Scientist: The target is a DUF6514 family protein from Fournierella sp., possibly just one domain of it.

Target sequence: MTAAVNEAPKAKHTFQYLPLAQVTRARGSKKFYPTYGLQVIADGFELFRLNDVTMDMVMMVRMANMCNEGNLEPCHLYEVIDNFFGGE

Starting minibinder: MTLEINVENMTASQLIAVLRLLRKLGRRNDPEYREAARRFIRLVKDLSAAEAADLFIEFALVYIDEDGEEDFDDLEEELFKELRKKIKSQ

The predicted pose of the binder on its target:
Amino acid sequence: MTAAVNEAPKAKHTFQYLPLAQVTRARGSKKFYPTYGLQVIADGFELFRLNDVTMDMVMMVRMANMCNEGNLEPCHLYEVIDNFFGGE
Amino acid sequence: MTLEINVENMTASQLIAVLRLLRKLGRRNDPEYREAARRFIRLVKDLSAAEAADLFIEFALVYIDEDGEEDFDDLEEELFKELRKKIKSQ
């Protein structure tokens, strides 16, 4: 069967958004701070990471849950981040 | 906040998702974008014509969503050219 146009393997990406607990150190600082990033996974493999997105763990988890529930397309991720964190 | 991306070992479909993201962010001149595009071109060689046709539709959507005016640089023109060539080989 050569109905490849009806086969949409690309149209069925499953994206996952996983919070990453991180420890970061401001340049020149002696102190380490907890921060949270985001691991973005496409079809079981890491697509990219955003590091040092926020220090608010609760809001990061809520955002990630929303992204997962909606199967958010990664090209819209920065808009979602802006909505949750106001361009921190 | 920093974007960390490694395009090694990505499938063609994953590369398209990265290209869409970076292009929407205005970063098509970034090394990551250009490397992703070059790797996509190399992967097209290994696709069947049916696979290439499927990816051509998705790849075209990266550029069609813009206001009807296509703004391709020479690397992006090469991407389209290789996909079209692969589709026509059948």

Colleague: All the structures and binding outcomes here are predictions, with no experimental measurements behind them.

Scientist: The first mutant is K24P. Lys24, in the binder's first helix, lies against the target's Cys75, hydrogen-bonds to its backbone and to His76, and forms a salt bridge with Glu79. What happens?

Colleague: It is predicted to weaken binding, so the starting design remains the incumbent. Pro24 makes no lasting target contact, and the binder's Leu21 loses Cys75 too. Proline has neither lysine's reach nor its charge, and it may distort the helix.

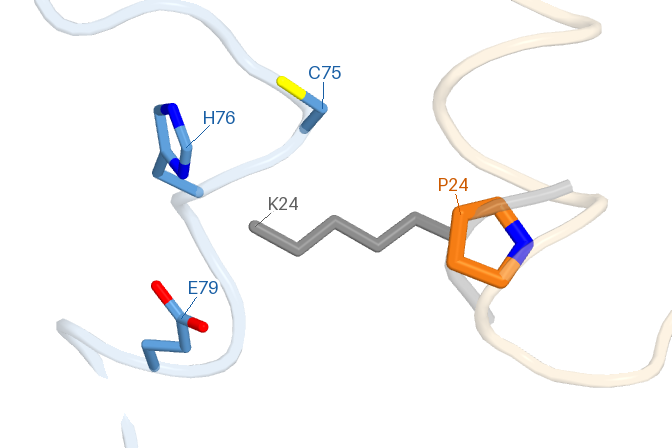
K24P beside the target's Cys75, His76 and Glu79, with the old side chain gray, the new one orange and target residues blue. In every panel, a dashed line is a polar contact in that particular model; the text goes by what most predictions agree on, which may be fewer bonds.

Scientist: What about N9G/K24R? The binder's Asn9 is in a loop with no stable target contact, and Lys24 is as before.

Colleague: Predicted affinity is higher, and this becomes the incumbent. Arg24 keeps the Cys75 contact and Glu79 salt bridge, though not lysine's hydrogen bonds. Gly9 grazes the target's Phe45, which the binder's Met10 and Gln14 now also meet, while its Ser13 gains a hydrogen bond to the target's His13. Glycine may let the loop settle closer, but either mutation could be responsible.

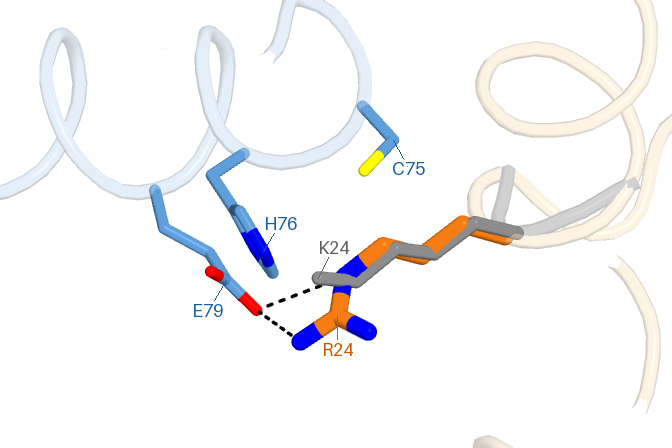
K24R with the target's Cys75, His76 and Glu79.

Scientist: And L61G? Leu61, in the binder's third helix, has no persistent contact with the target.

Colleague: Computed binding is essentially unchanged, and the incumbent stays. Gly61 makes no contact either, so the interface appears not to need this side chain.

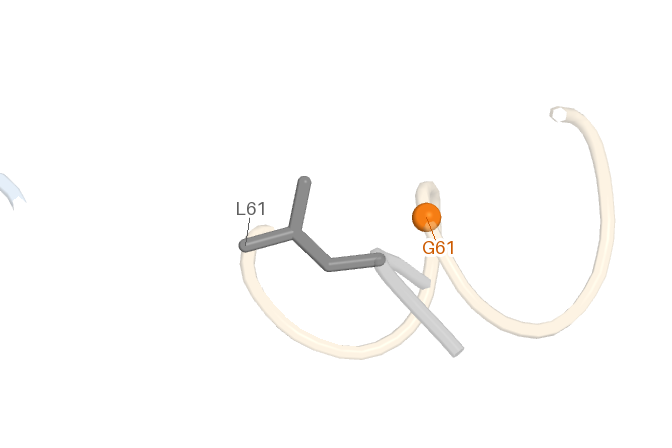
L61G, with no target residue close enough to draw.

Scientist: Next is N6D/G9F/L21A/L25F. In the binder's loop, Asn6 brushes the target's Leu47 and Gly9 its Phe45. In the first helix, Leu21 rests against the target's Phe48, Cys75 and Tyr78, and Leu25 against Tyr78.

Colleague: Computed binding goes down, so none is kept. Asp6 loses its contact, and Phe9 still only skims Phe45. Ala21 touches Phe48 and Pro74 but gives up Cys75 and Tyr78, while Phe25 spreads across Phe48, Leu77 and Tyr78. Perhaps a larger neighbor cannot make up for the lost leucine, though the mutations cannot be judged separately.

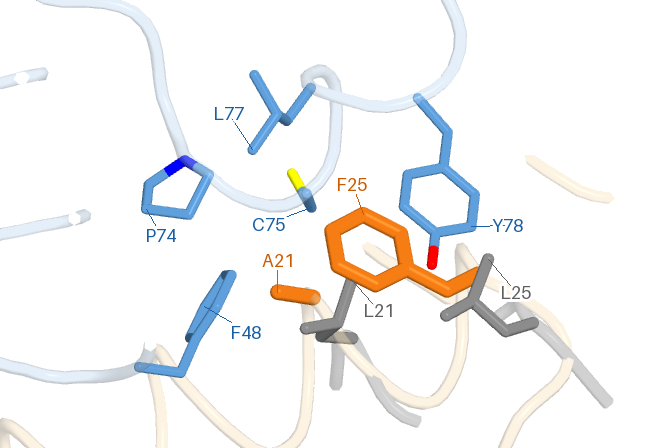
L21A and L25F among the target's Phe48, Pro74, Cys75, Leu77 and Tyr78.

Scientist: How does E58R fare? Glu58, in the binder's third helix, leans on the target's Lys12.

Colleague: Predicted affinity is lower, and the incumbent stands. Arg58 shifts to the target's Ala11, touching it and hydrogen-bonding to its backbone. A positive charge probably suits the surroundings of Lys12 less well than a negative one, despite the new bond.

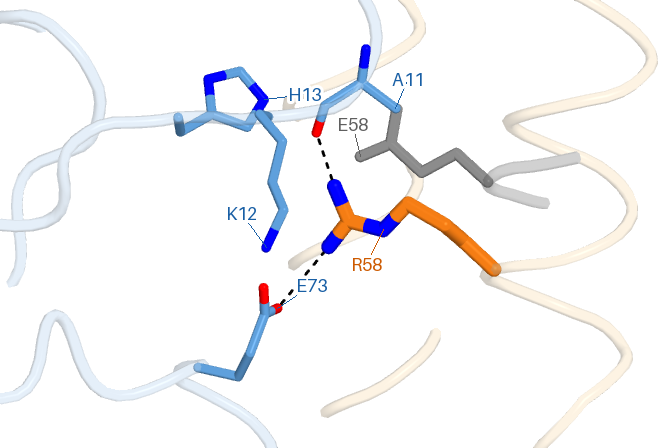
E58R near the target's Ala11, Lys12, His13 and Glu73.

Scientist: What does L21Y do to the binder's leucine that sits against the target's Phe48, Cys75 and Tyr78?

Colleague: It is predicted to weaken binding sharply and is dropped. Tyr21 retains Phe48 and Cys75 and adds Pro74 and Leu77, but loses Tyr78. The binder's Met1 also trades the target's Ile81 for Leu50. I infer that this hydrophobic patch fits leucine's shape, and that a bulky ring with a polar tip disturbs the fit.

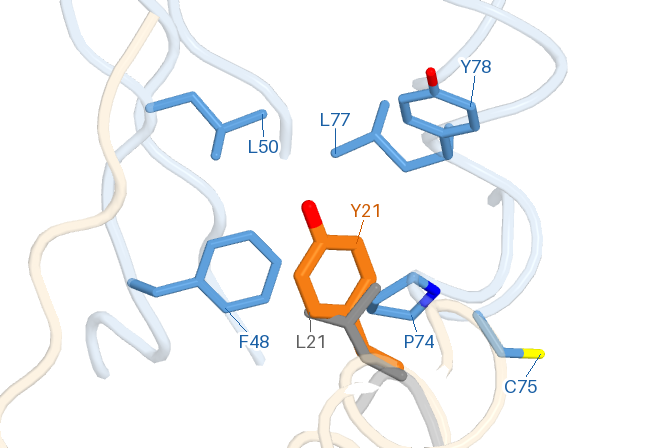
L21Y among the target's Phe48, Leu50, Pro74, Cys75, Leu77 and Tyr78.

Scientist: Consider T2R/A37L/E58R/E69L. Thr2, in the binder's strand, pairs backbones with the target's Asn51 and makes a further hydrogen bond to it. Glu58 touches the target's Lys12, while Ala37 in the second helix and Glu69 in a loop make no regular target contact.

Colleague: Computed binding falls, leaving the incumbent in place. Arg2 preserves the backbone pairing and lies against Asn51, but the extra bond is gone. Arg58 only brushes the target's His13, and neither new leucine engages the target. E58R is unfavorable alone, so it may account for the decline.

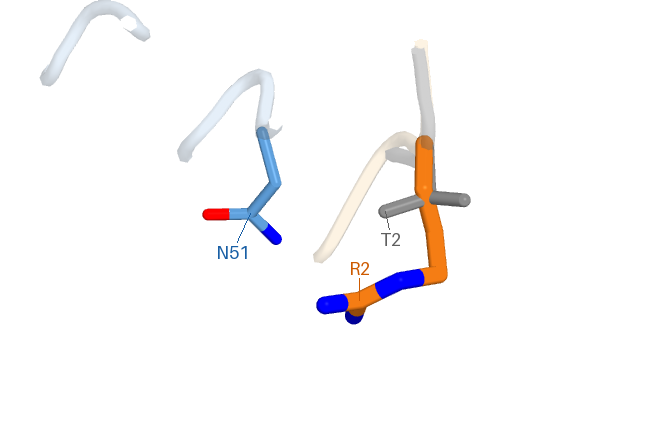
T2R beside the target's Asn51.

Scientist: And S13K/R20S, both in the binder's first helix? Ser13 hydrogen-bonds to the target's His13, and Arg20 touches its Cys75 and forms a salt bridge with its Glu73.

Colleague: Predicted affinity is much lower, and the mutant is discarded. It cannot be placed reliably on the target, so its contacts are unknown. Lysine may be too long for serine's site or repelled by the target's Lys12, and serine cannot replace arginine's salt bridge. Either could contribute.

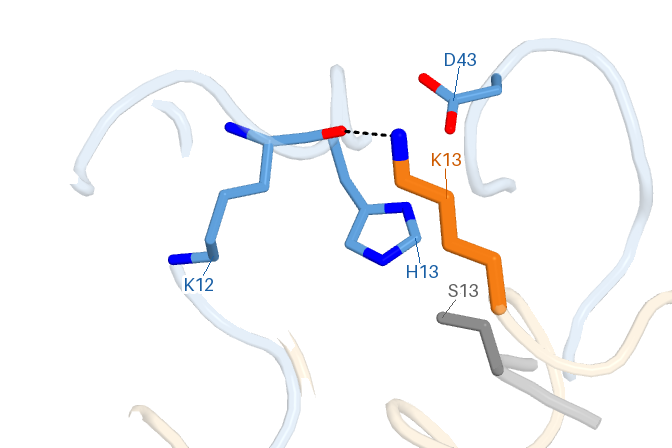
S13K with the target's Lys12, His13 and Asp43.

Scientist: What about R24L? The binder's Arg24 contacts the target's Cys75 and pairs with its Glu79.

Colleague: Computed binding drops steeply, so arginine stays. Leu24 still touches Cys75, but the salt bridge disappears. Together with the proline result, this suggests that the position needs a long, positively charged side chain reaching Glu79.

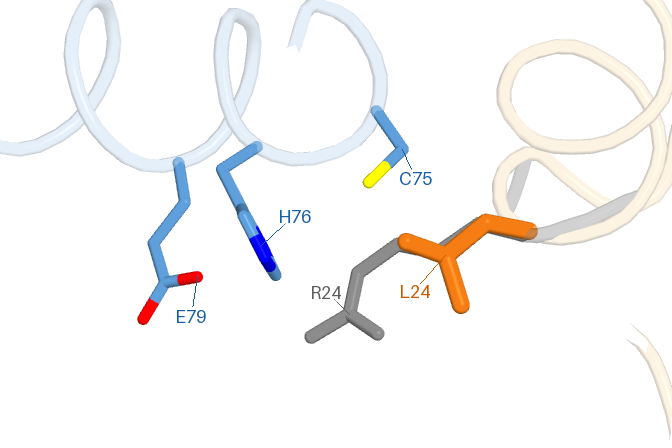
R24L beside the target's Cys75, His76 and Glu79.

Scientist: Now E4A. Glu4, in the binder's strand, shares a backbone hydrogen bond with the target's Arg49 and also hydrogen-bonds to its Asn51.

Colleague: This is predicted to weaken binding greatly and is not kept. No dependable binding arrangement emerges. Alanine can still make backbone bonds, so the side chain probably matters, through its bond to Asn51 and perhaps its negative charge near Arg49.

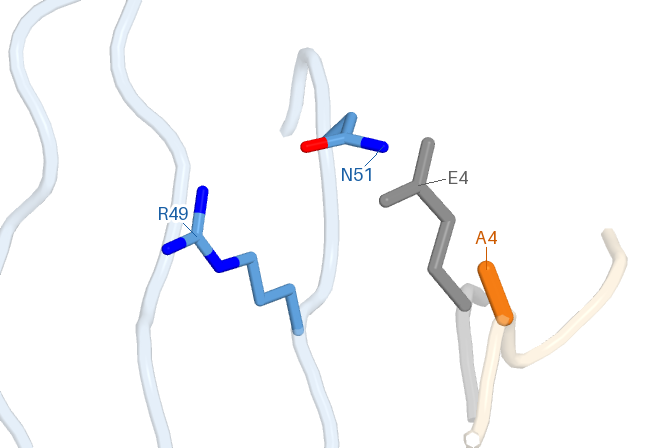
E4A laid onto the earlier design's pose, with the target's Arg49 and Asn51.

Scientist: How about L3I/S13E/R24K/I64G? Leu3, in the binder's strand, nestles against the target's Phe48 and Leu50. Ser13 bonds to the target's His13, Arg24 meets its Cys75 and Glu79, and the binder's loop residue Ile64 has no settled contact.

Colleague: Predicted affinity is far lower, and the incumbent holds. The mutant's position on the target is too uncertain to read contacts from. Lysine at 24 already reaches Glu79 in the starting design, making it a less likely cause. Ser13 is again replaced by a long, charged residue, which is suggestive but does not isolate it.

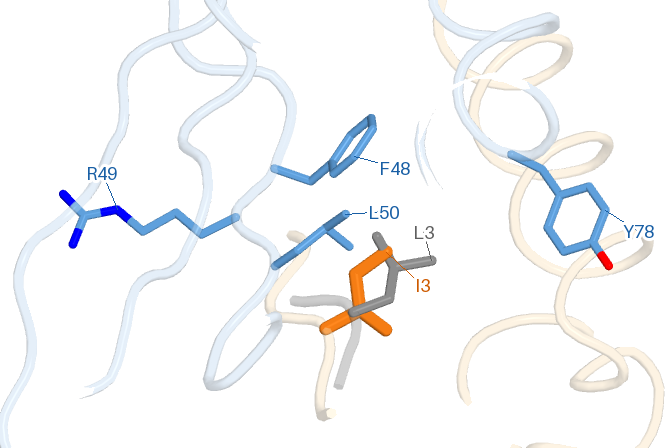
L3I with the target's Phe48, Arg49, Leu50 and Tyr78.

Scientist: And L3I alone, where the binder's leucine meets the target's Phe48 and Leu50?

Colleague: Computed binding stays about level, so Leu3 is retained. Ile3 touches the same residues, and either branched hydrophobic side chain seems to serve. The previous mutant's loss therefore probably involves its other mutations.

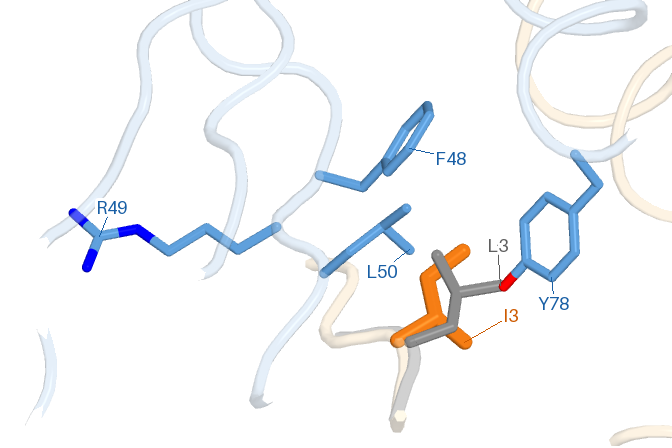
L3I alone, with the target's Phe48, Arg49, Leu50 and Tyr78.

Scientist: What of E4R/E58Q? The binder's Glu4 bonds to the target's Arg49 backbone and Asn51, and Glu58 rests on its Lys12.

Colleague: The pair is predicted to weaken binding severely and is set aside. There is no trustworthy model of how it docks. Arginine at 4 would put a positive charge near Arg49, and the alanine result already points to a need for glutamate there. The effect of E58Q cannot be separated out.

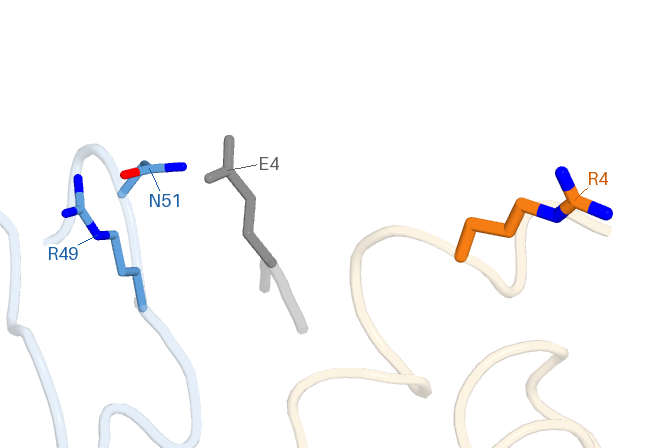
E4R laid onto the earlier design's pose, with the target's Arg49 and Asn51.

Scientist: Take A17V/R20H/I57A/L61G. In the binder's first helix, Ala17 touches the target's Phe15, and Arg20 meets its Cys75 and Glu73. Ile57 and Leu61, in the third helix, make no sustained target contact.

Colleague: Computed binding goes up, and all these mutations enter the incumbent. Val17 keeps Phe15 and also reaches the target's His13, Leu47 and Pro74. His20 holds on to Cys75 without the Glu73 salt bridge, while Ala57 and Gly61 stay off the interface. Valine filling spare hydrophobic space is a plausible explanation, and L61G is neutral alone, but no mutant isolates A17V.

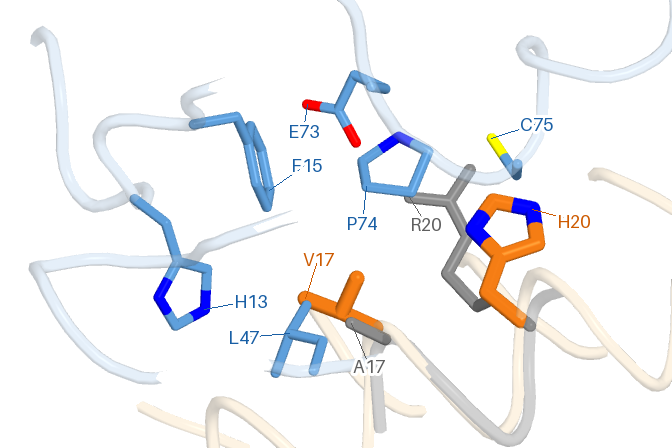
A17V and R20H with the target's His13, Phe15, Leu47, Glu73, Pro74 and Cys75.

Scientist: And F40V? Phe40, in the binder's second helix, has no stable contact with the target.

Colleague: It is predicted to strengthen binding and becomes the incumbent. Val40 makes no target contact either, and the binder's Ser13 even loses its backbone hydrogen bond to the target's His13. The contacts do not explain the gain, although the binder's own helices might fit together differently.

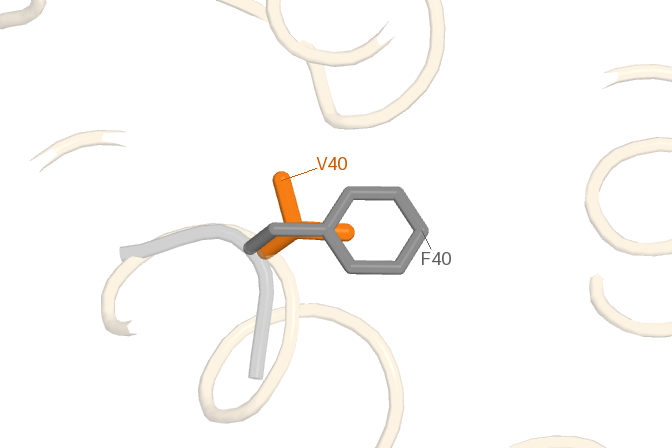
F40V, with no target residue near enough to draw.

Scientist: What happens with R27E? Arg27 is in a binder loop and has no lasting hold on the target.

Colleague: Predicted affinity is lower, so Arg27 stays. Glu27 makes no contact, but the binder's Gln14 loses its hydrogen bond to the backbone of the target's Ala42. The charge reversal may act indirectly, though the contacts do not show how.

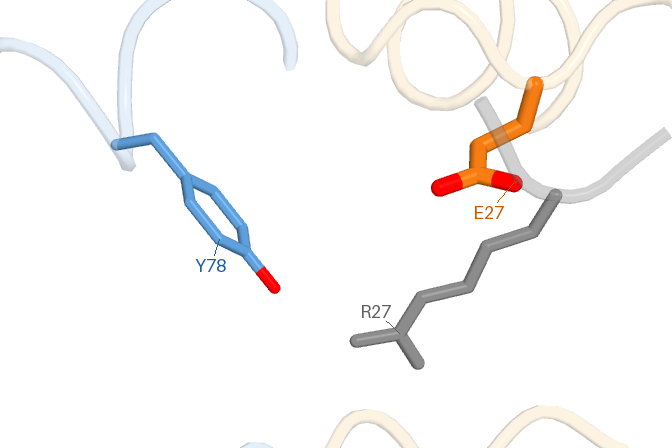
R27E near the target's Tyr78.

Scientist: Which design comes out best overall?

Colleague: The one carrying N9G/A17V/R20H/K24R/F40V/I57A/L61G. Its predicted affinity is far higher than the starting design's, and its interface is modelled with confidence.

Final sequence: MTLEINVEGMTASQLIVVLHLLRRLGRRNDPEYREAARRVIRLVKDLSAAEAADLFAEFAGVYIDEDGEEDFDDLEEELFKELRKKIKSQ

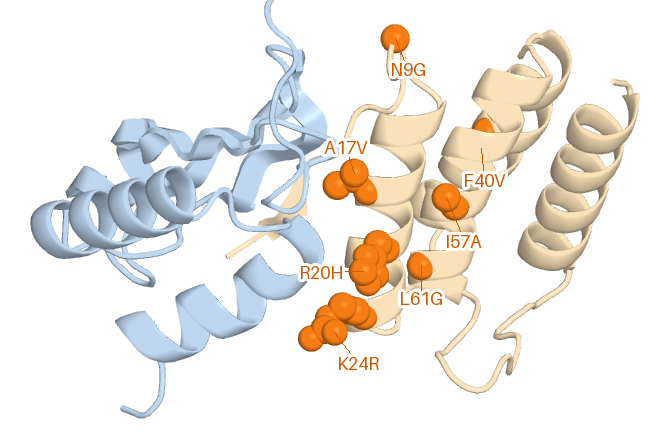
The whole final complex, with the target pale blue, the binder pale orange and side chains that differ from the start as orange spheres.

Scientist: So what does this target want from a binder?

Colleague: The predictions favor a short strand that pairs with the target's Arg49 and Asn51, with glutamate at binder position 4 and leucine or isoleucine at 3 against the target's Phe48 and Leu50. The binder's Met1, Ile5, Met10, Val18 and Leu25 supply further hydrophobic contacts, and its Gln14 bonds to the target's Ala42 backbone.

Along the binder's first helix, they favor leucine at 21 against the target's Phe48, Cys75 and Tyr78, and arginine or lysine at 24 to reach its Glu79. Serine at 13 and valine at 17 also look suitable, although that evidence comes from combined mutations. In the third helix, glutamate at 58 suits the target's Lys12.

They disfavor losing Glu4, tyrosine at 21, proline or leucine at 24, arginine at 58 and possibly long, charged residues at 13. Positions without direct contacts deserve care too, since the predictions prefer valine to phenylalanine at 40 and arginine to glutamate at 27.